# A minibinder on the helical face of RP714

A lysine stands out at this site on RP714, a putative ankyrin repeat protein from Rickettsia prowazekii: its charged tip can form salt bridges while its carbon stem offers a nonpolar surface. A 93-residue minibinder lays two helices across the surrounding face.

Target: MPQLLTPPLSPLIIAVLNGNIEYTSELLQNGVDIDVRDKNGNSALHIAASKGYTKIATMLLLYGATIDAPNFELATPLHYAAANNYKDLTQYLLNMNANKSAVNKYN

Starting binder: SLKDLDESDLIILKVLIEKAKKQKKNPGKNLAKQIKMLESSIKLFLKNNFGLDGEEFKLSYIDKVSDEETEIPEEVRELMEELKKYLEKLKAQ

Co-folded model of the target and the binder:
């Protein structure tokens, strides 16, 4: 290994960054680690929430993604959906988090 | 007006059906929680694709899609009826 490269992103993170619903679905069906994190501590769900990718966020949660995990800035996926004014996605994440009986401190 | 379903919408619908189907054999402490999570996801799908927006999810919303959307493809209608079927079975557990 004569040269270190930036660690490759997980295929799931790449698929979600690109908004690629079909590839994301394929990866999830194959049982990839759904809670992988990038260099900032963001999961696939953080990325989907920050970009307003509601269909991808739905798939991630239905496959068991951790809803309230903080990244290295202590922000949760809900924080990014709310901060970007994705109202339907924000309400959906609130509903899914209420079903876990947990309260996130994003305010 | 309601938007047409595209391939990504069909992927979501098939995931919802699969999750509803998978839950019926596994009653336990988490069943009510899983049903509510599934219902929240279906509610969002119905709002985004058919404009159905209510405080709580109701199984009758699926019937509204079938009755009010006369131009949906027959395969979508069949998938919606399949989703309803598994939700009914799941909630009866």

All structures and outcomes here are computed predictions, untested by experiment. Each round changes the parent, meaning the best binder so far.

## The two contact helices

Round 1. Would the K19F, K58S variant bind less well than the parent?

Prediction: No, better, and it becomes the parent. K19 lies against target L62 and Y63, whereas F19 touches only L62. An aromatic ring plausibly suits that leucine better than a charged chain, though K58S, away from the interface, may contribute.

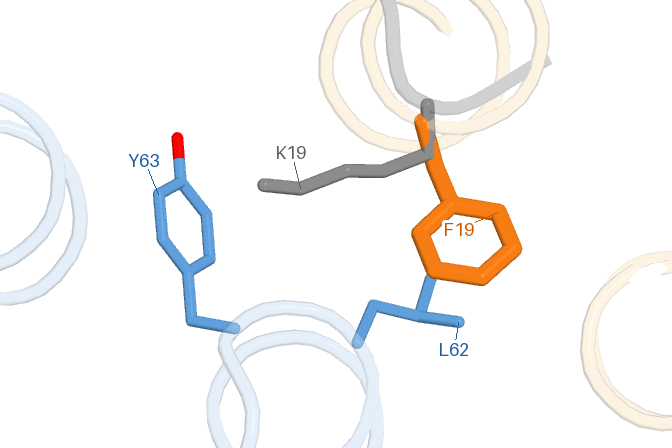
K19F beside target L62 and Y63, with the old side chain gray, the new one orange and target residues blue. Dashes in these pictures mark polar contacts in a single prediction; the text goes by what most predictions agree on, which may be fewer bonds.

Round 2. What happens to binding with E7K, Q34K, S40N and N48E?

Prediction: It likely rises slightly, and all four are carried forward. N40 keeps the contact with target Y92, reaches N95 and M96, and hydrogen-bonds to the N95 backbone. E48 hydrogen-bonds to target T54, and K7 settles against the oppositely charged target E22. K34 makes no lasting contact. No single change can be credited.

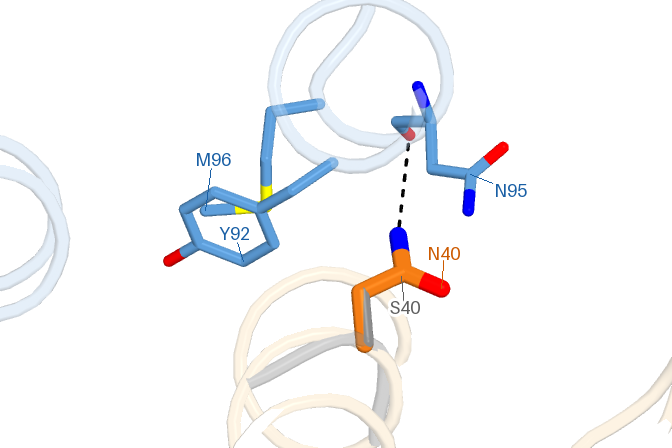
S40N with target Y92, N95 and M96.

Round 3. Which way does binding move with Q23N, N40A, M80L and Y86E?

Prediction: It stays flat, so the parent remains. Alanine retains only target Y92, suggesting that the backbone hydrogen bond from N40 is dispensable. The other changes lie off the interface.

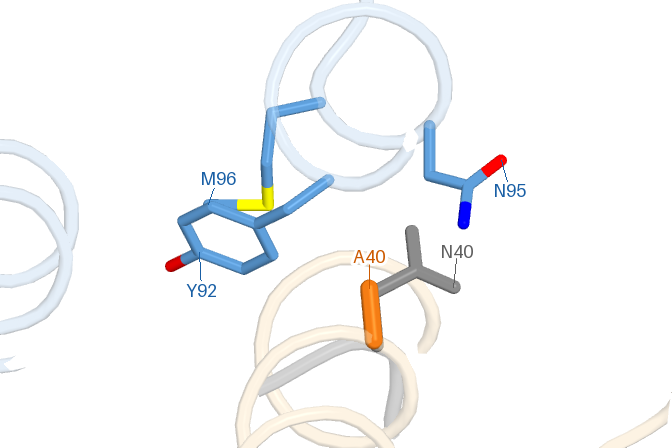
N40A with target Y92, N95 and M96.

## Helix 1 and the target's lysine

Round 4. Is the K7H, I11V, L16Y, F19I variant a stronger binder?

Prediction: No, far weaker, and it is set aside. V11 loses target E22, which H7 only grazes. Y16 hydrogen-bonds to target T58 and I19 adds target Y63, but binder S8 lets go of target I21 and K55. The bulky tyrosine or shorter valine may unsettle helix 1.

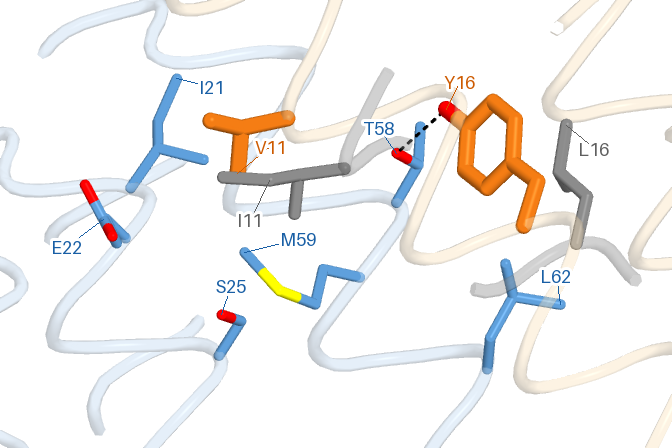
I11V and L16Y with target I21, E22, T58 and L62.

Round 5. What would you expect from L2I, I12E and E48Q?

Prediction: Roughly unchanged binding, and the parent stays. E12 gives up target M59 but forms a salt bridge with target K55, perhaps an even trade. Q48 touches target T54 without the hydrogen bond, and I2 has no stable contact.

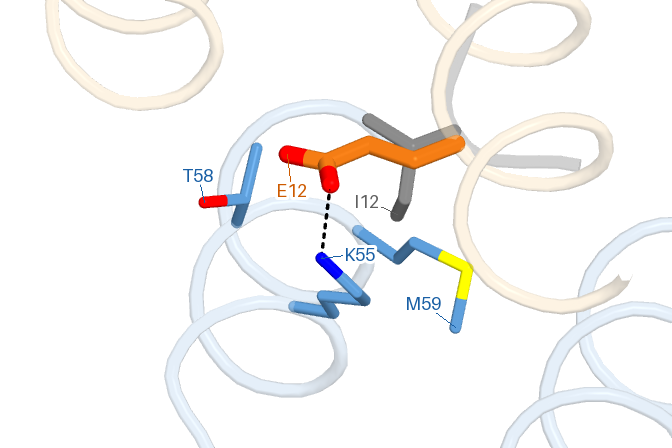
I12E with target K55, T58 and M59.

Round 6. How would K7E and P27S change the interaction?

Prediction: Hardly at all, and neither is kept. Position 7 loses target E22, and position 27 is in a loop outside the interface. Tolerance of the charge reversal suggests that K7 contributes little.

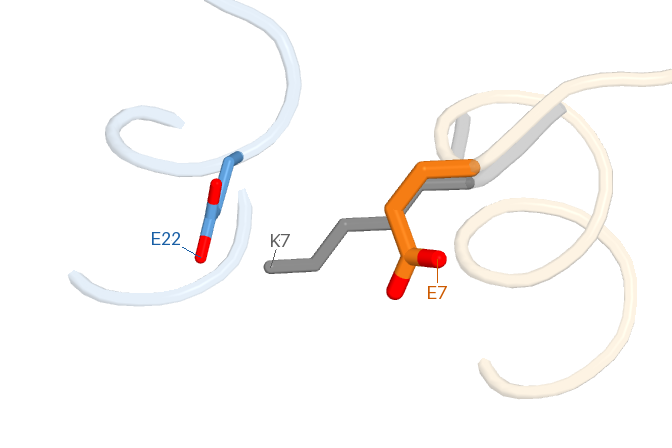
K7E with target E22.

Round 7. Would the D9W, I11S variant bind less well than the parent?

Prediction: Yes, less well, so it is dropped. Tryptophan rests on target K55 but cannot replace the aspartate's salt bridge. Serine hydrogen-bonds to target E22, giving up the isoleucine's packing against target I21 and E22. Either loss could be responsible.

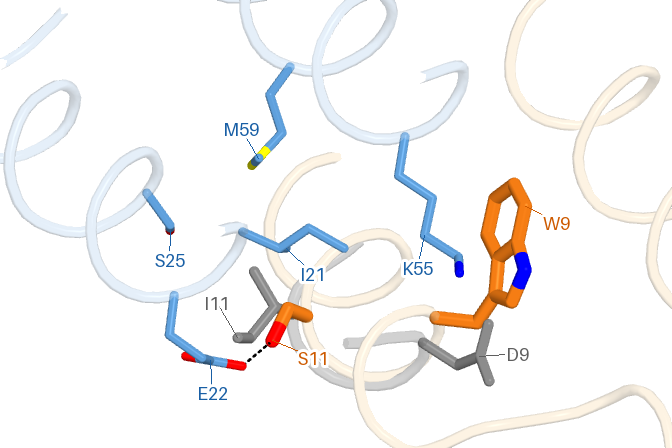
I11S and D9W with target I21, E22 and K55.

Round 8. What happens to binding with I12L and Q23N?

Prediction: It likely stays put, as does the parent. Leucine still covers target K55 and exchanges target M59 for T58, apparently a comparable nonpolar fit. N23 stays clear of the target.

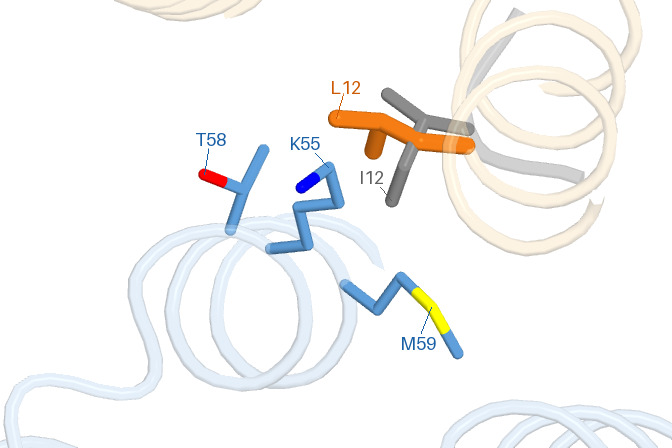
I12L with target K55, T58 and M59.

## The nonpolar middle and its edges

Round 9. Which way does binding move with S8D and M37I?

Prediction: Downward, so the parent holds. D8 stays against target I21 but loses the serine's hydrogen bond to target K55, with no salt bridge in return. I37 touches target L62 and M96 as methionine does, though its branched shape may fit less comfortably.

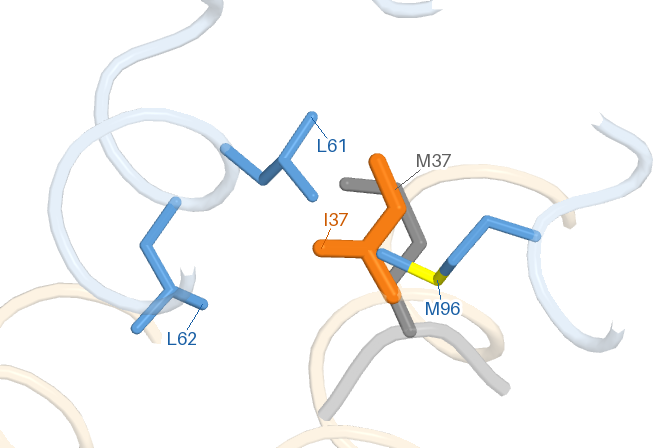
M37I with target L61, L62 and M96.

Round 10. Is the V15A, N40S, L44F, E48N variant a stronger binder?

Prediction: No, it binds about as well and is not kept. A15, S40 and N48 all shrink back from their partners, while F44 keeps target T54 and Y92 and adds D88 and L89. The larger ring may offset the losses.

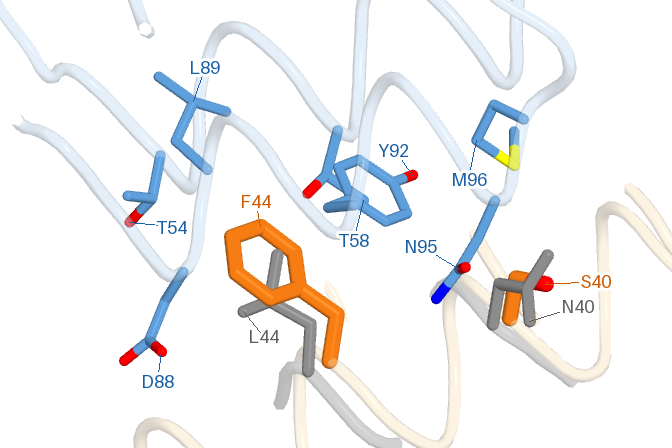
L44F and N40S with target T54, D88, L89, Y92 and N95.

Round 11. What would you expect from I12M, K33H and M37F?

Prediction: Likely weaker binding, so the parent stays. M12 exchanges target M59 for T58, F37 loses target L62, and H33 only brushes target M96. Binder N40 also loses target N95. Leucine at 12 makes the same exchange without apparent harm, so methionine's flexibility or the bulk of F37 may matter more.

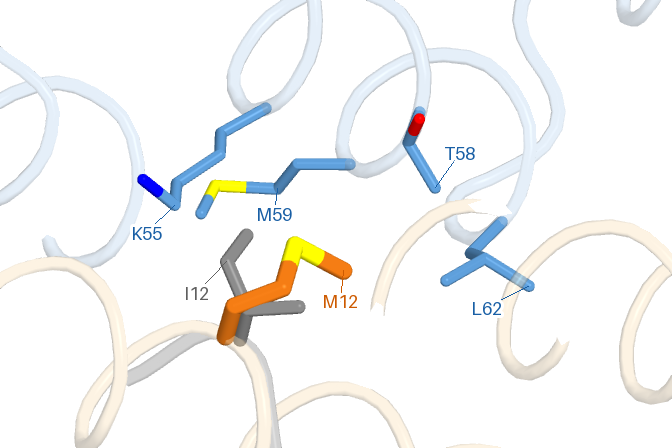
I12M with target K55, T58, M59 and L62.

Round 12. How would G28K and M37A change the interaction?

Prediction: They likely wouldn't, and neither is kept. A37 holds target M96 and loses L62, while K28 has no lasting partner. Position 37 therefore seems able to do without that leucine.

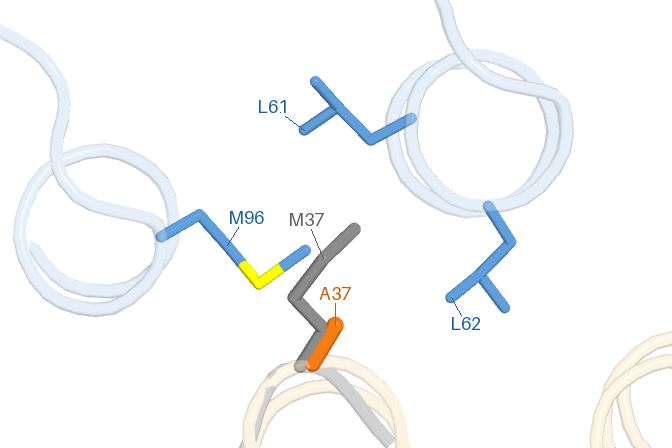
M37A with target L61, L62 and M96.

Round 13. Would the L10I, I12Q, S60E, I72F variant bind less well than the parent?

Prediction: Yes, and it is set aside. Q12 keeps target K55, loses M59 and hydrogen-bonds to T58. Unlike glutamate, it brings polarity without a salt bridge, which may be costly. The other three changes lie off the interface but could affect the fold.

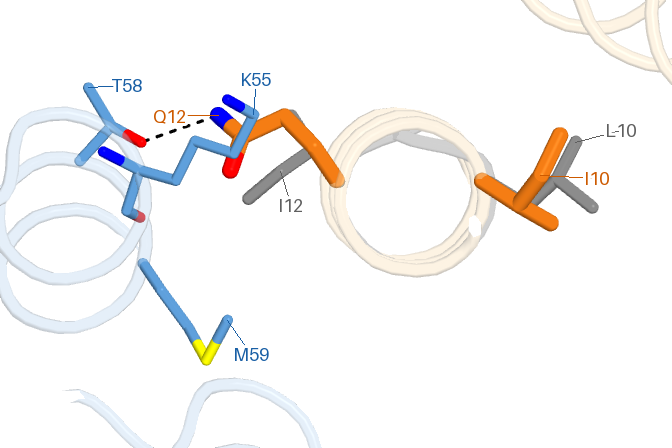
I12Q and L10I with target K55, T58 and M59.

Round 14. What happens to binding with V15I, M37I, Y61E and I72N?

Prediction: It likely goes down, and the parent remains. I15 adds target L62 to M59 and Y63, while I37 loses that leucine and binder I11 loses target I21. Outside the interface, polar E61 and N72 might loosen the binder itself.

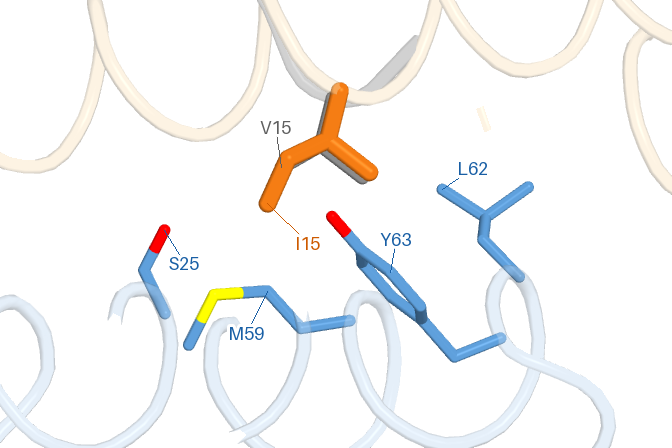
V15I with target S25, M59, L62 and Y63.

Round 15. Which way does binding move with K7E, V15I and M37A?

Prediction: It stays level, leaving the parent in place. I15 meets target M59 and Y63 just as valine does, E7 loses target E22, and A37 loses target L62. This suggests that V15I alone does not explain the previous round.

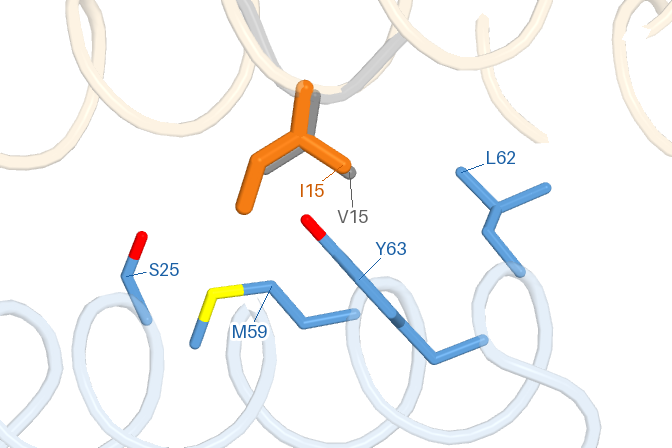
V15I among target S25, M59, L62 and Y63.

Round 16. Is the I11R, F19L, S41F, E48Q variant a stronger binder?

Prediction: No, far weaker, and it is dropped. It cannot be placed reliably on the target, so no new contacts explain the result. In the parent, S41 hydrogen-bonds to target Y92 and I11 covers target I21. A ring might crowd the first spot, and a charge might suit the second poorly.

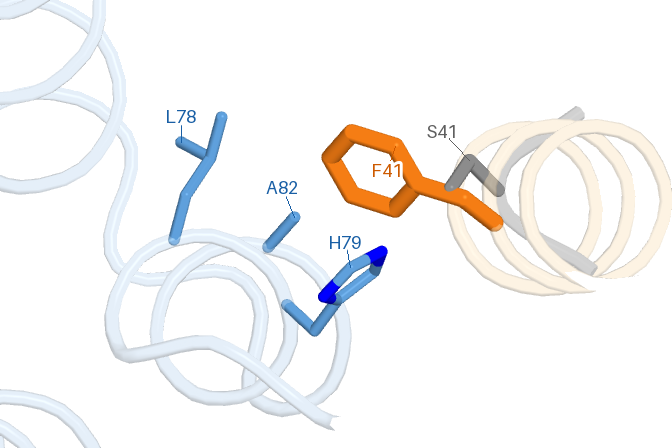
S41F, with the old binder overlaid on the new pose, near target L78, H79 and A82.

Round 17. What would you expect from I12L, S66L and E81K?

Prediction: Probably slightly stronger binding, and this becomes the parent. L12 again keeps target K55 and trades M59 for T58, while L66 and K81 lie outside the interface. Since round 8 also includes I12L and comes out level, the contacts do not explain the gain.

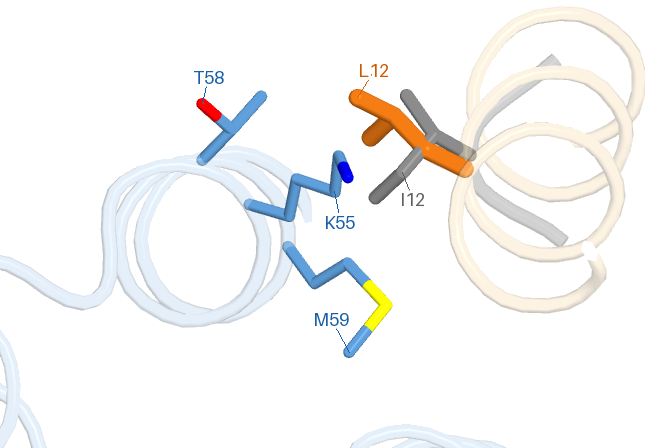
I12L beside target K55, T58 and M59.

## The whole interface

The round 17 design is the best overall, predicted to bind far better than the start. It carries E7K, I12L, K19F, Q34K, S40N, N48E, K58S, S66L and E81K.

Final binder: SLKDLDKSDLILLKVLIEFAKKQKKNPGKNLAKKIKMLENSIKLFLKENFGLDGEEFSLSYIDKVLDEETEIPEEVRELMKELKKYLEKLKAQ

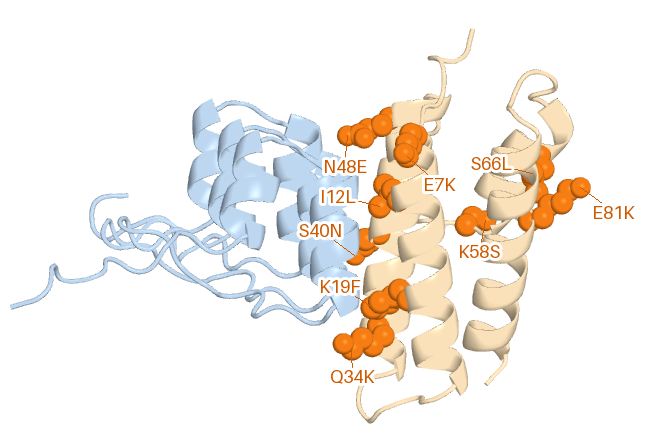
The final complex, with the target pale blue, the binder pale orange and side chains that differ from the start as orange spheres.

What does this target want from a binder?

Because the changes come in groups, each preference is an inference. On helix 1, the predictions favor surrounding target K55 with a hydrogen bond from S8, a salt bridge from D9, and leucine or isoleucine at 12, where glutamate is also tolerated. They favor nonpolar cover nearby: I11 on target I21, valine or isoleucine at 15 on target M59 and Y63, and F19 on target L62.

On helix 2, the favored arrangement gathers N40, a small S41 and leucine or phenylalanine at 44 around target Y92. K47 pairs with target D88, and E48 hydrogen-bonds to target T54. Binder positions 7, 40 and 48 appear forgiving.

The predictions argue against replacing binder I11, putting aspartate at 8, or placing large rings at 9, 16 or 41. At binder position 37, they favor methionine or alanine over isoleucine or phenylalanine.